User: The target is the mycothiol-dependent maleylpyruvate isomerase metal-binding domain-containing protein from Actinomycetota.

Target sequence: MPELIDLHATAMGEFDRRVRAVGTADWGRPTPCRDWDVHDLVDHLVTEQLWVPHLLSGGRVRDLAEDLAGDNLGEEPAATWAIASREARLAWLSPGALERTVHLSMGDAPGEHYLWEMTFDLAVHAWDLARAVGADERLDPGLVAELRVWTGDRPLGPAPMFEAPAAVPDGASPQDRLLALTGRTP

Starting minibinder: MKKRKKRRKLDLDDKELLKLLEILFQGPPFDKSLLEEMKKFFREKDATFDSLEEVFQEFYKKKSKKKR

Backbone model:
């Protein structure tokens, strides 16, 4: 049975592969995330990684919010992503990471909850990036299956805080069903 | 204009503030009009980097709850 920390490695790999596929002419392309181009999307994921070591060590959002509010991707996007993702992964592998209390923006949670959310975010945004640059949109089927179990195929939260799920045709793949929970139409 | 650290006020332009709010949400995709509401709420509350979490949690509770 895959453990969450291994599902995270799979999701990290899915996003990483698509970052490596971004060509120099692609950074300004639109993505399925409204108003975000490829640069904005990758910058978002870099920023999410930069939070991880700080929050897992007991830090608070207010400690770094000013430092991280601007563009964190910069002029070396692939290198920036590689460093940020490696440092985040090392923090997740530290002893006790999943059991710690993390001070998230929406309240305190166990590290395990934060890791599920990170794993989900990496997977969905790997699809967004793949769509934007014309790369392979298929996600690891085991990752998709476990994320569907975690969400329960239910709406992710109350409107208007989260997009309403998209309609799902009969016979839709497991991946299309997962993405539809986020309001995406594959 | 501002030093990288130690600024307590949210001395951010609109683009930077919107990015910060997107980061604070830390969730699945949400309605962009909500983000503009959050920006207005943060400015109305005179949010600072020290009050950021409390103001965000206040906004979140108001939007995710029904009245009584």
């Amino acid at each position: 049975m895959p453990e969450l920390i291994d599902l995270h490695a799979t999701a990290m790999g899915e996003f990483d592969r698509r970052v490596r596929a971004v060509g120099t002419a692609d950074w300004g392309r639109p993505t399925p995330c409204r108003d975000w181009d490829v640069h904005d999307l990758v910058d978002h994921l870099v920023t999410e990684q930069l939070w991880v070591p700080h929050l897992l060590s007991g830090g608070r959002v207010r400690d770094l919010a000013e430092d991280l509010a601007g563009d964190n991707l910069g002029e070396e996007p692939a290198a920036t992503w590689a460093i940020a993702s490696r440092e985040a992964r090392l923090a997740w592998l530290s002893p006790g990471a999943l059991e710690r209390t993390v001070h998230l923006s929406m309240g305190d949670a166990p590290g395990e909850h934060y890791l599920w959310e990170m794993t989900f975010d990496l997977a969905v945004h790997a699809w967004d990036l793949a769509r934007a640059v014309g790369a392979d949109e298929r996600l690891d089927p085991g990752l998709v299956a476990e994320l569907r179990v975690w969400t329960g195929d239910r709406p992710l939260g109350p409107a208007p805080m989260f997009e309403a799920p998209a309609a799902v045709p009969d016979g839709a793949s497991p991946q299309d069903r997962l993405l539809a929970l986020t309001g995406r139409t594959p | 204009m501002k030093k990288r650290k130690k600024r307590r006020k949210l001395d951010l332009d609109d683009k930077e503030l919107l990015k910060l709010l997107e980061i604070l949400f830390q969730g699945p995709p949400f309605d962009k009009s909500l983000l503009e509401e959050m920006k207005k709420f943060f400015r109305e509350k005179d949010a600072t980097f020290d009050s950021l979490e409390e103001v965000f949690q206040e906004f979140y509770k108001k939007k995710s709850k029904k009245k009584r």

Reply: All the structures and binding outcomes discussed here are computed predictions, not measurements.

User: What does K19N+E53Y do to the binder?

Reply: It is expected to reduce affinity greatly, so the starting design remains the incumbent. Lys19, in binder helix 1, forms a salt bridge with target Asp43 and hydrogen bonds to target Thr47 and the Gly70 backbone. Glu53, in binder helix 3, pairs with target Arg60 and Arg62. The variant cannot be placed reliably on the target. Losing both complementary charges is a plausible cause, though the two effects cannot be separated.

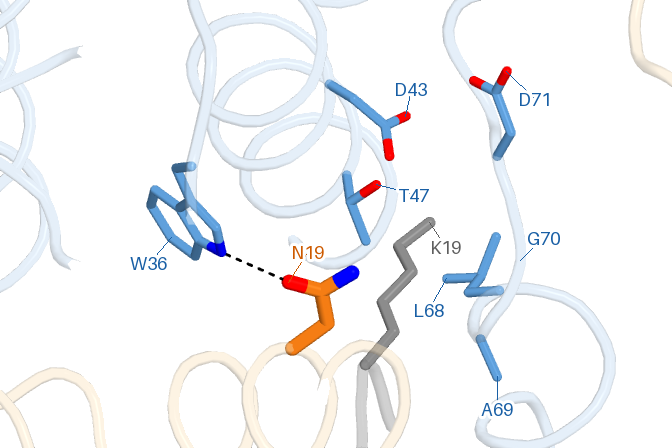
K19N, with the old side chain in gray, the new one in orange and target residues, including Asp43, Thr47 and Gly70, in blue. Only one of the repeated predictions is pictured each time, with dashes for its possible hydrogen bonds; only those that persist from model to model count as bonds in the text.

User: What about I23F+L34I?

Reply: This pair is expected to enhance affinity and becomes the incumbent. In binder helix 1, Ile23 lies against target Thr47 and Trp51, whereas Phe23 reaches target Trp51, Leu55 and Val61. In binder helix 2, Ile34 keeps leucine's contacts with target Pro160 and Met161. The aromatic ring may cover its hydrophobic patch more fully, but this variant alone cannot assign the credit.

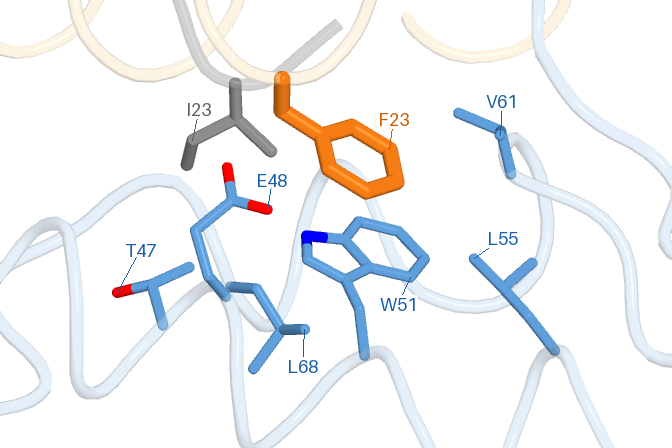
I23F beside target Thr47, Trp51, Leu55 and Val61.

User: How does F23L+K32Y fare?

Reply: Reduced affinity is expected, and neither substitution is kept. Binder Leu23 holds on to target Trp51 but loses Leu55 and Val61. In binder helix 2, Lys32's salt bridge to target Asp35 gives way to tyrosine resting against target Arg34. Either the smaller hydrophobic footprint or the lost charge pair could be responsible.

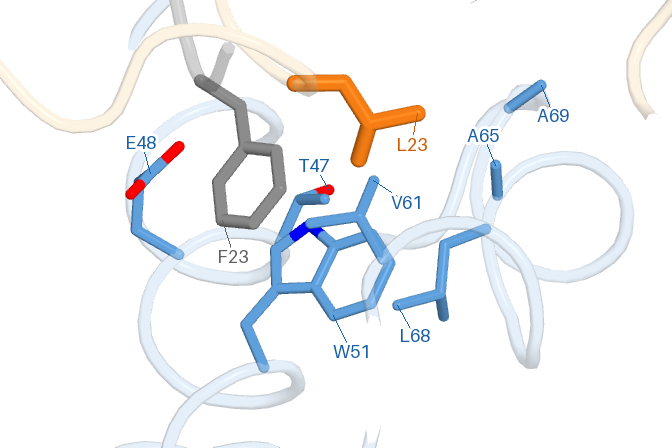
F23L with target Thr47, Trp51 and Val61.

User: And E16K?

Reply: It is expected to reduce affinity, so Glu16 stays in binder helix 1. The glutamate only grazes target Ala69 and Gly70, and lysine finds no lasting partner. Nearby, binder Lys19 gains a salt bridge to target Asp40 but loses its contact with His44 and its hydrogen bond to Thr47. The charge reversal may therefore act indirectly, by unsettling that neighbor.

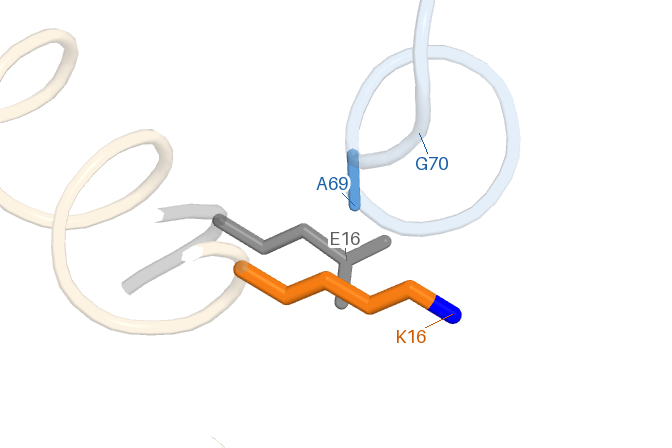
E16K near target Ala69 and Gly70.

User: What happens with F49Y+D50V?

Reply: The expected result is reduced affinity, and the incumbent stands. In binder helix 3, Phe49 rests on target Ala65, Glu66 and Ala69, while Tyr49 only skims target Arg62 and Glu66. Binder position 50 hardly reaches target Arg62 as either aspartate or valine. The added hydroxyl may suit this patch poorly, although valine's weak preference for helices could also matter.

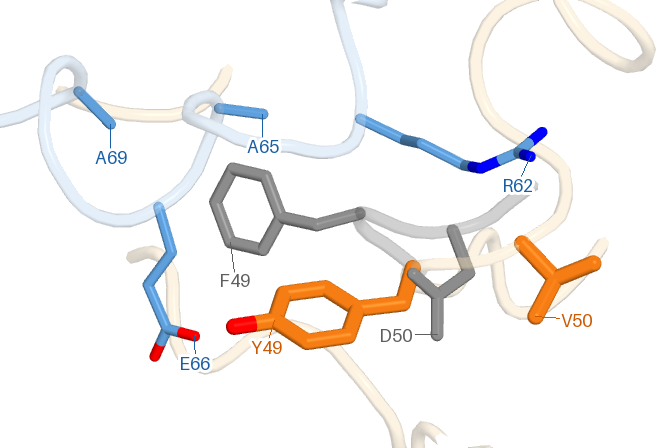
F49Y+D50V facing target Arg62, Ala65, Glu66 and Ala69.

User: What does P29W do?

Reply: It is expected to enhance affinity greatly, and it is carried forward. Binder Pro29, in the loop after helix 1, touches target Thr182 and shares a backbone hydrogen bond with target Glu163. Tryptophan preserves both and adds target Phe120, Leu156 and Phe162, while binder Pro28 lets go of target Phe162 and Thr182. The gain could come from burying more hydrophobic surface, or from letting the loop settle without one of its rigid prolines.

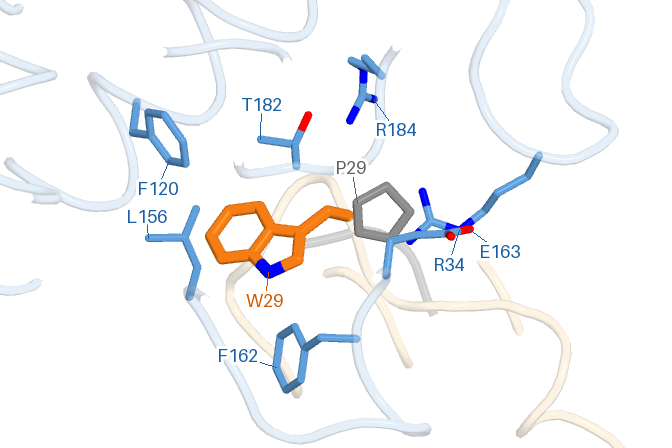
P29W among target Phe120, Leu156, Phe162, Glu163 and Thr182.

User: How about E16V+F25W?

Reply: A large reduction in affinity is expected, so the variant is set aside. In the incumbent's helix 1, Glu16 touches target Ala69 and Phe25 lies against target Met161 and Phe162. No dependable bound arrangement emerges for the variant. The larger indole might crowd its site, or valine might weaken the helix, but there are no new contacts to judge by.

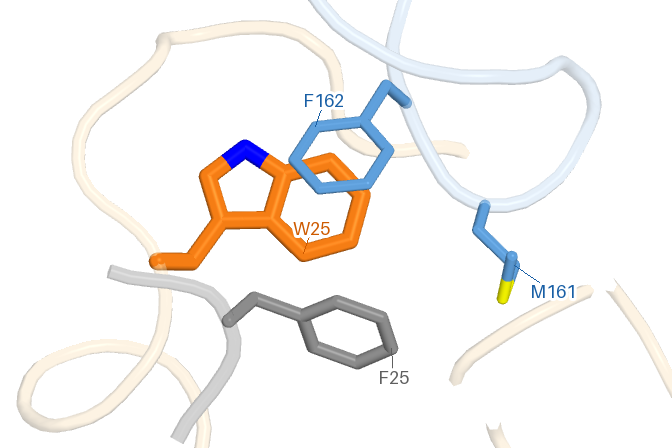
F25W near target Met161 and Phe162, with the variant overlaid on the earlier design's pose.

User: And P28A+E53R?

Reply: These are expected to reduce affinity sharply, leaving the incumbent in place. Binder loop residue Pro28 nestles against target Phe120, Val124 and His125, with its backbone hydrogen bonded to Arg184. Binder Glu53 touches target Val61 and pairs with Arg62. The variant's placement is uncertain. Alanine offers less surface, and arginine would bring like charges together, so either could contribute.

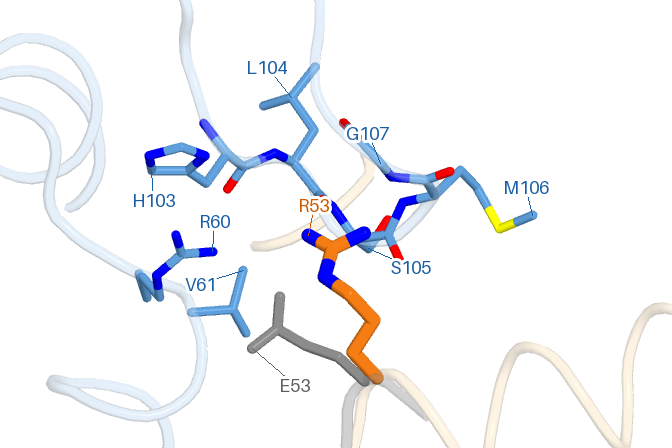
E53R near target Arg60, Val61 and Ser105, with the variant overlaid on the earlier design's pose.

User: What comes of L24M+W29S+S64E?

Reply: Together they are expected to enhance affinity, and all three enter the incumbent. In binder helix 1, Met24 touches target Ser105 as leucine does, but without the backbone hydrogen bond. Binder Ser29 gives up target Phe120 and Phe162 while keeping Leu156, Thr182 and the backbone bond to Glu163. In binder helix 3, Ser64 brushes target Pro158 and Met161, and Glu64 has no stable contact. These contacts do not explain the gain, but the result suggests that a large ring is not essential at binder position 29.

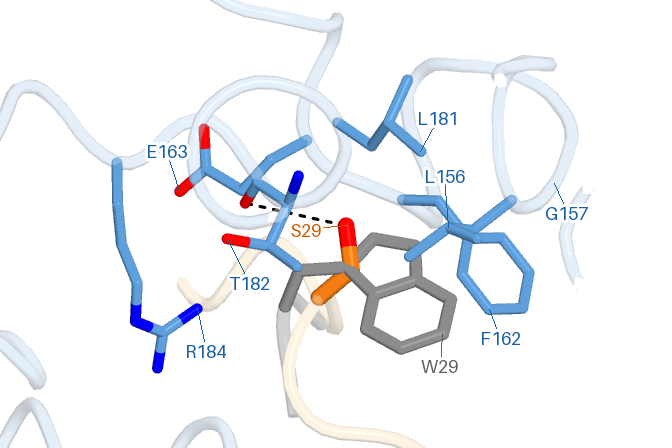
W29S beside target Leu156, Phe162, Glu163 and Thr182.

User: What about F30S+Q57R?

Reply: Affinity is expected to stay about the same, and the incumbent is retained. Binder loop residue Phe30 scarcely meets target Met161 and Glu163, whereas serine hydrogen bonds to target Glu163 and the Arg34 backbone and touches Arg184. In binder helix 3, Arg57 keeps glutamine's bond to the target Ser105 backbone, adds one to the Leu104 backbone and touches Met106. Elsewhere, binder Lys15 loses its salt bridge to target Asp40. That loss, or the cost of stripping water from polar groups, may offset the new bonds.

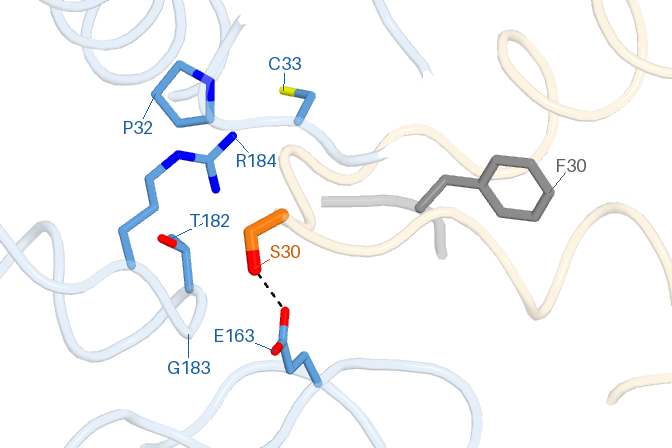
F30S near target Glu163 and Arg184, with the old binder overlaid on the new pose.

User: How does P28K compare?

Reply: It is expected to reduce affinity, so the binder keeps Pro28. Proline fits against target Phe120, Asp121, Val124 and His125, with a backbone bond to Arg184. Lysine instead lies along target Leu156 and Phe162, with no salt bridge. A compact, rigid ring probably suits this site better than a long, charged chain.

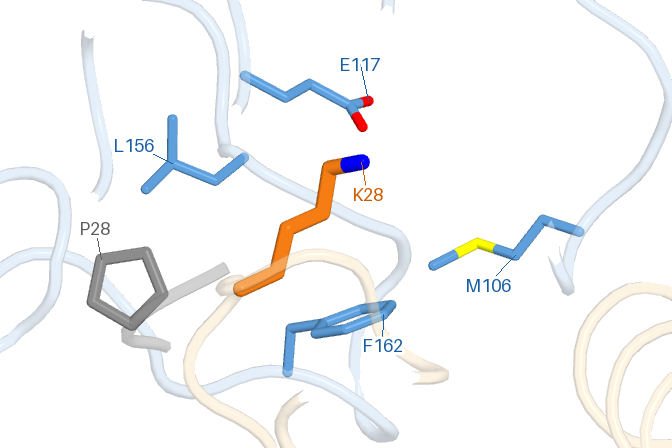
P28K near target Leu156 and Phe162, with the old binder overlaid on the new pose.

User: What does F23T do?

Reply: Expected affinity is greatly reduced, and the substitution is dropped. The incumbent's Phe23 spans target Glu48, Trp51, Leu55 and Val61, while threonine reaches only target Thr47 and Trp51. A small, partly polar side chain apparently leaves too much of the hydrophobic patch uncovered.

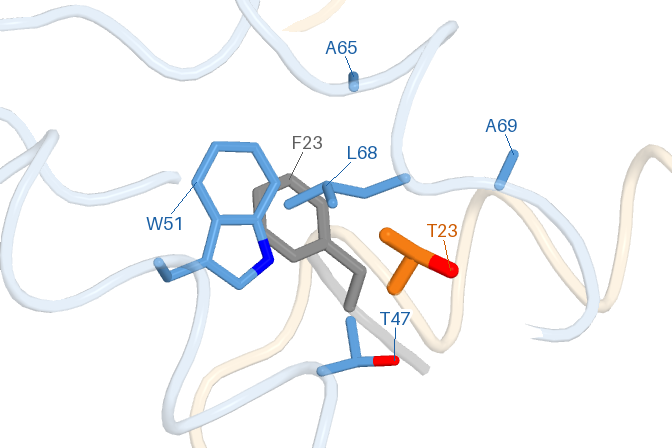
F23T beside target Thr47 and Trp51, with the old binder overlaid on the new pose.

User: And F25S?

Reply: It is expected to leave affinity essentially unchanged, so the incumbent stays. Binder Phe25 contacts target Met161 and Phe162, while serine only brushes the latter. Meanwhile, binder Phe30 picks up target Met161 and binder Met24 picks up target Val61. These shifts may compensate, or the ring may contribute little despite sitting at the interface.

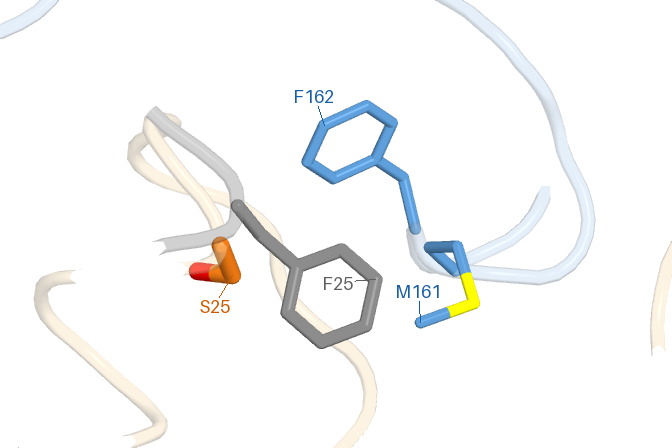
F25S next to target Met161 and Phe162.

User: What happens with F23I?

Reply: This reversion is expected to reduce affinity greatly and is not kept. Isoleucine contacts target His44, Thr47 and Trp51, giving up phenylalanine's reach to target Glu48, Leu55 and Val61. Hydrophobicity alone therefore seems insufficient. The isolated substitution also supports binder Phe23 as the likely source of the earlier gain from I23F+L34I.

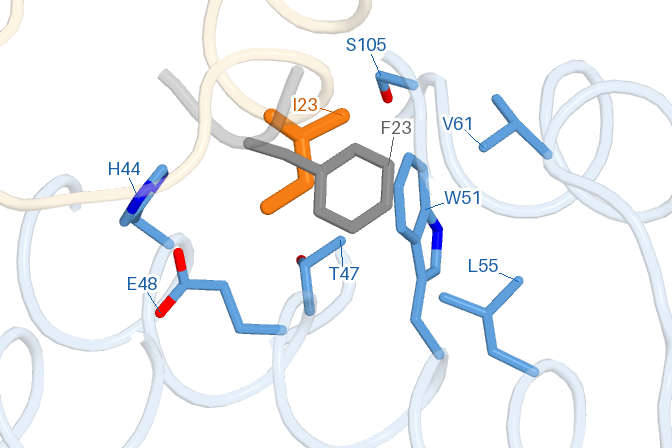
F23I among target His44, Thr47, Trp51, Leu55 and Val61.

User: How about F23I+F49V?

Reply: A steep reduction in affinity is expected, and the incumbent holds. The binder loses both the ring covering the target's Trp51 patch and the ring resting on target Ala65 and Glu66, and no reliable complex is predicted. Since F23I alone is already very costly, the share due to F49V is unknown.

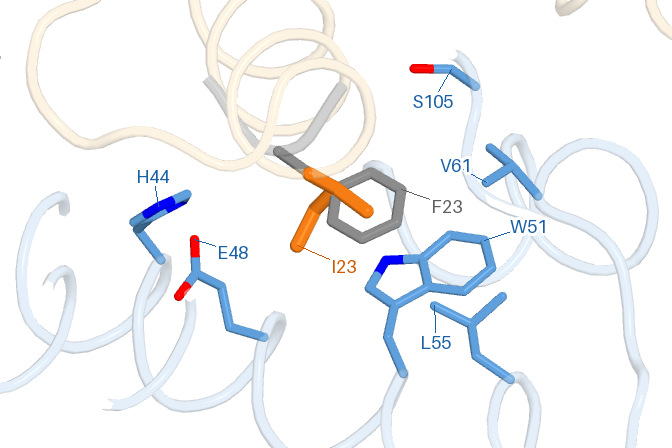
F23I with target Glu48, Trp51, Leu55 and Val61.

User: Which design is best overall?

Reply: It is the incumbent carrying I23F+L24M+P29S+L34I+S64E, which is expected to enhance affinity greatly over the start and has a confidently predicted interface.

Final sequence: MKKRKKRRKLDLDDKELLKLLEFMFQGPSFDKSILEEMKKFFREKDATFDSLEEVFQEFYKKKEKKKR

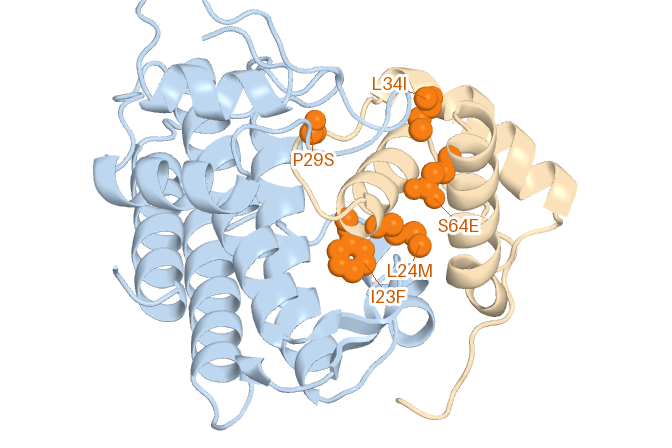
The whole final complex, with the target in pale blue, the binder in pale orange and side chains that differ from the start as orange spheres.

User: What does this target want from a binder?

Reply: The predictions most clearly favor phenylalanine at binder position 23, reaching across target Trp51, Leu55 and Val61, and proline at binder position 28, against target Phe120, Val124 and His125. At binder position 29, tryptophan beats proline, and serine serves alongside two other substitutions. All three keep the backbone bond to target Glu163.

With less certainty, because the evidence comes from combined substitutions, they favor binder Lys19 opposite target Asp43, binder Glu53 opposite target Arg62, and binder Phe49 against target Ala65 and Glu66.

On the binder, they disfavor smaller side chains at 23, lysine at 16 or 28, and removing the charges at 19 and 53 together. Binder position 25 tolerates serine, and extra hydrogen bonds from positions 30 and 57 together bring no predicted gain.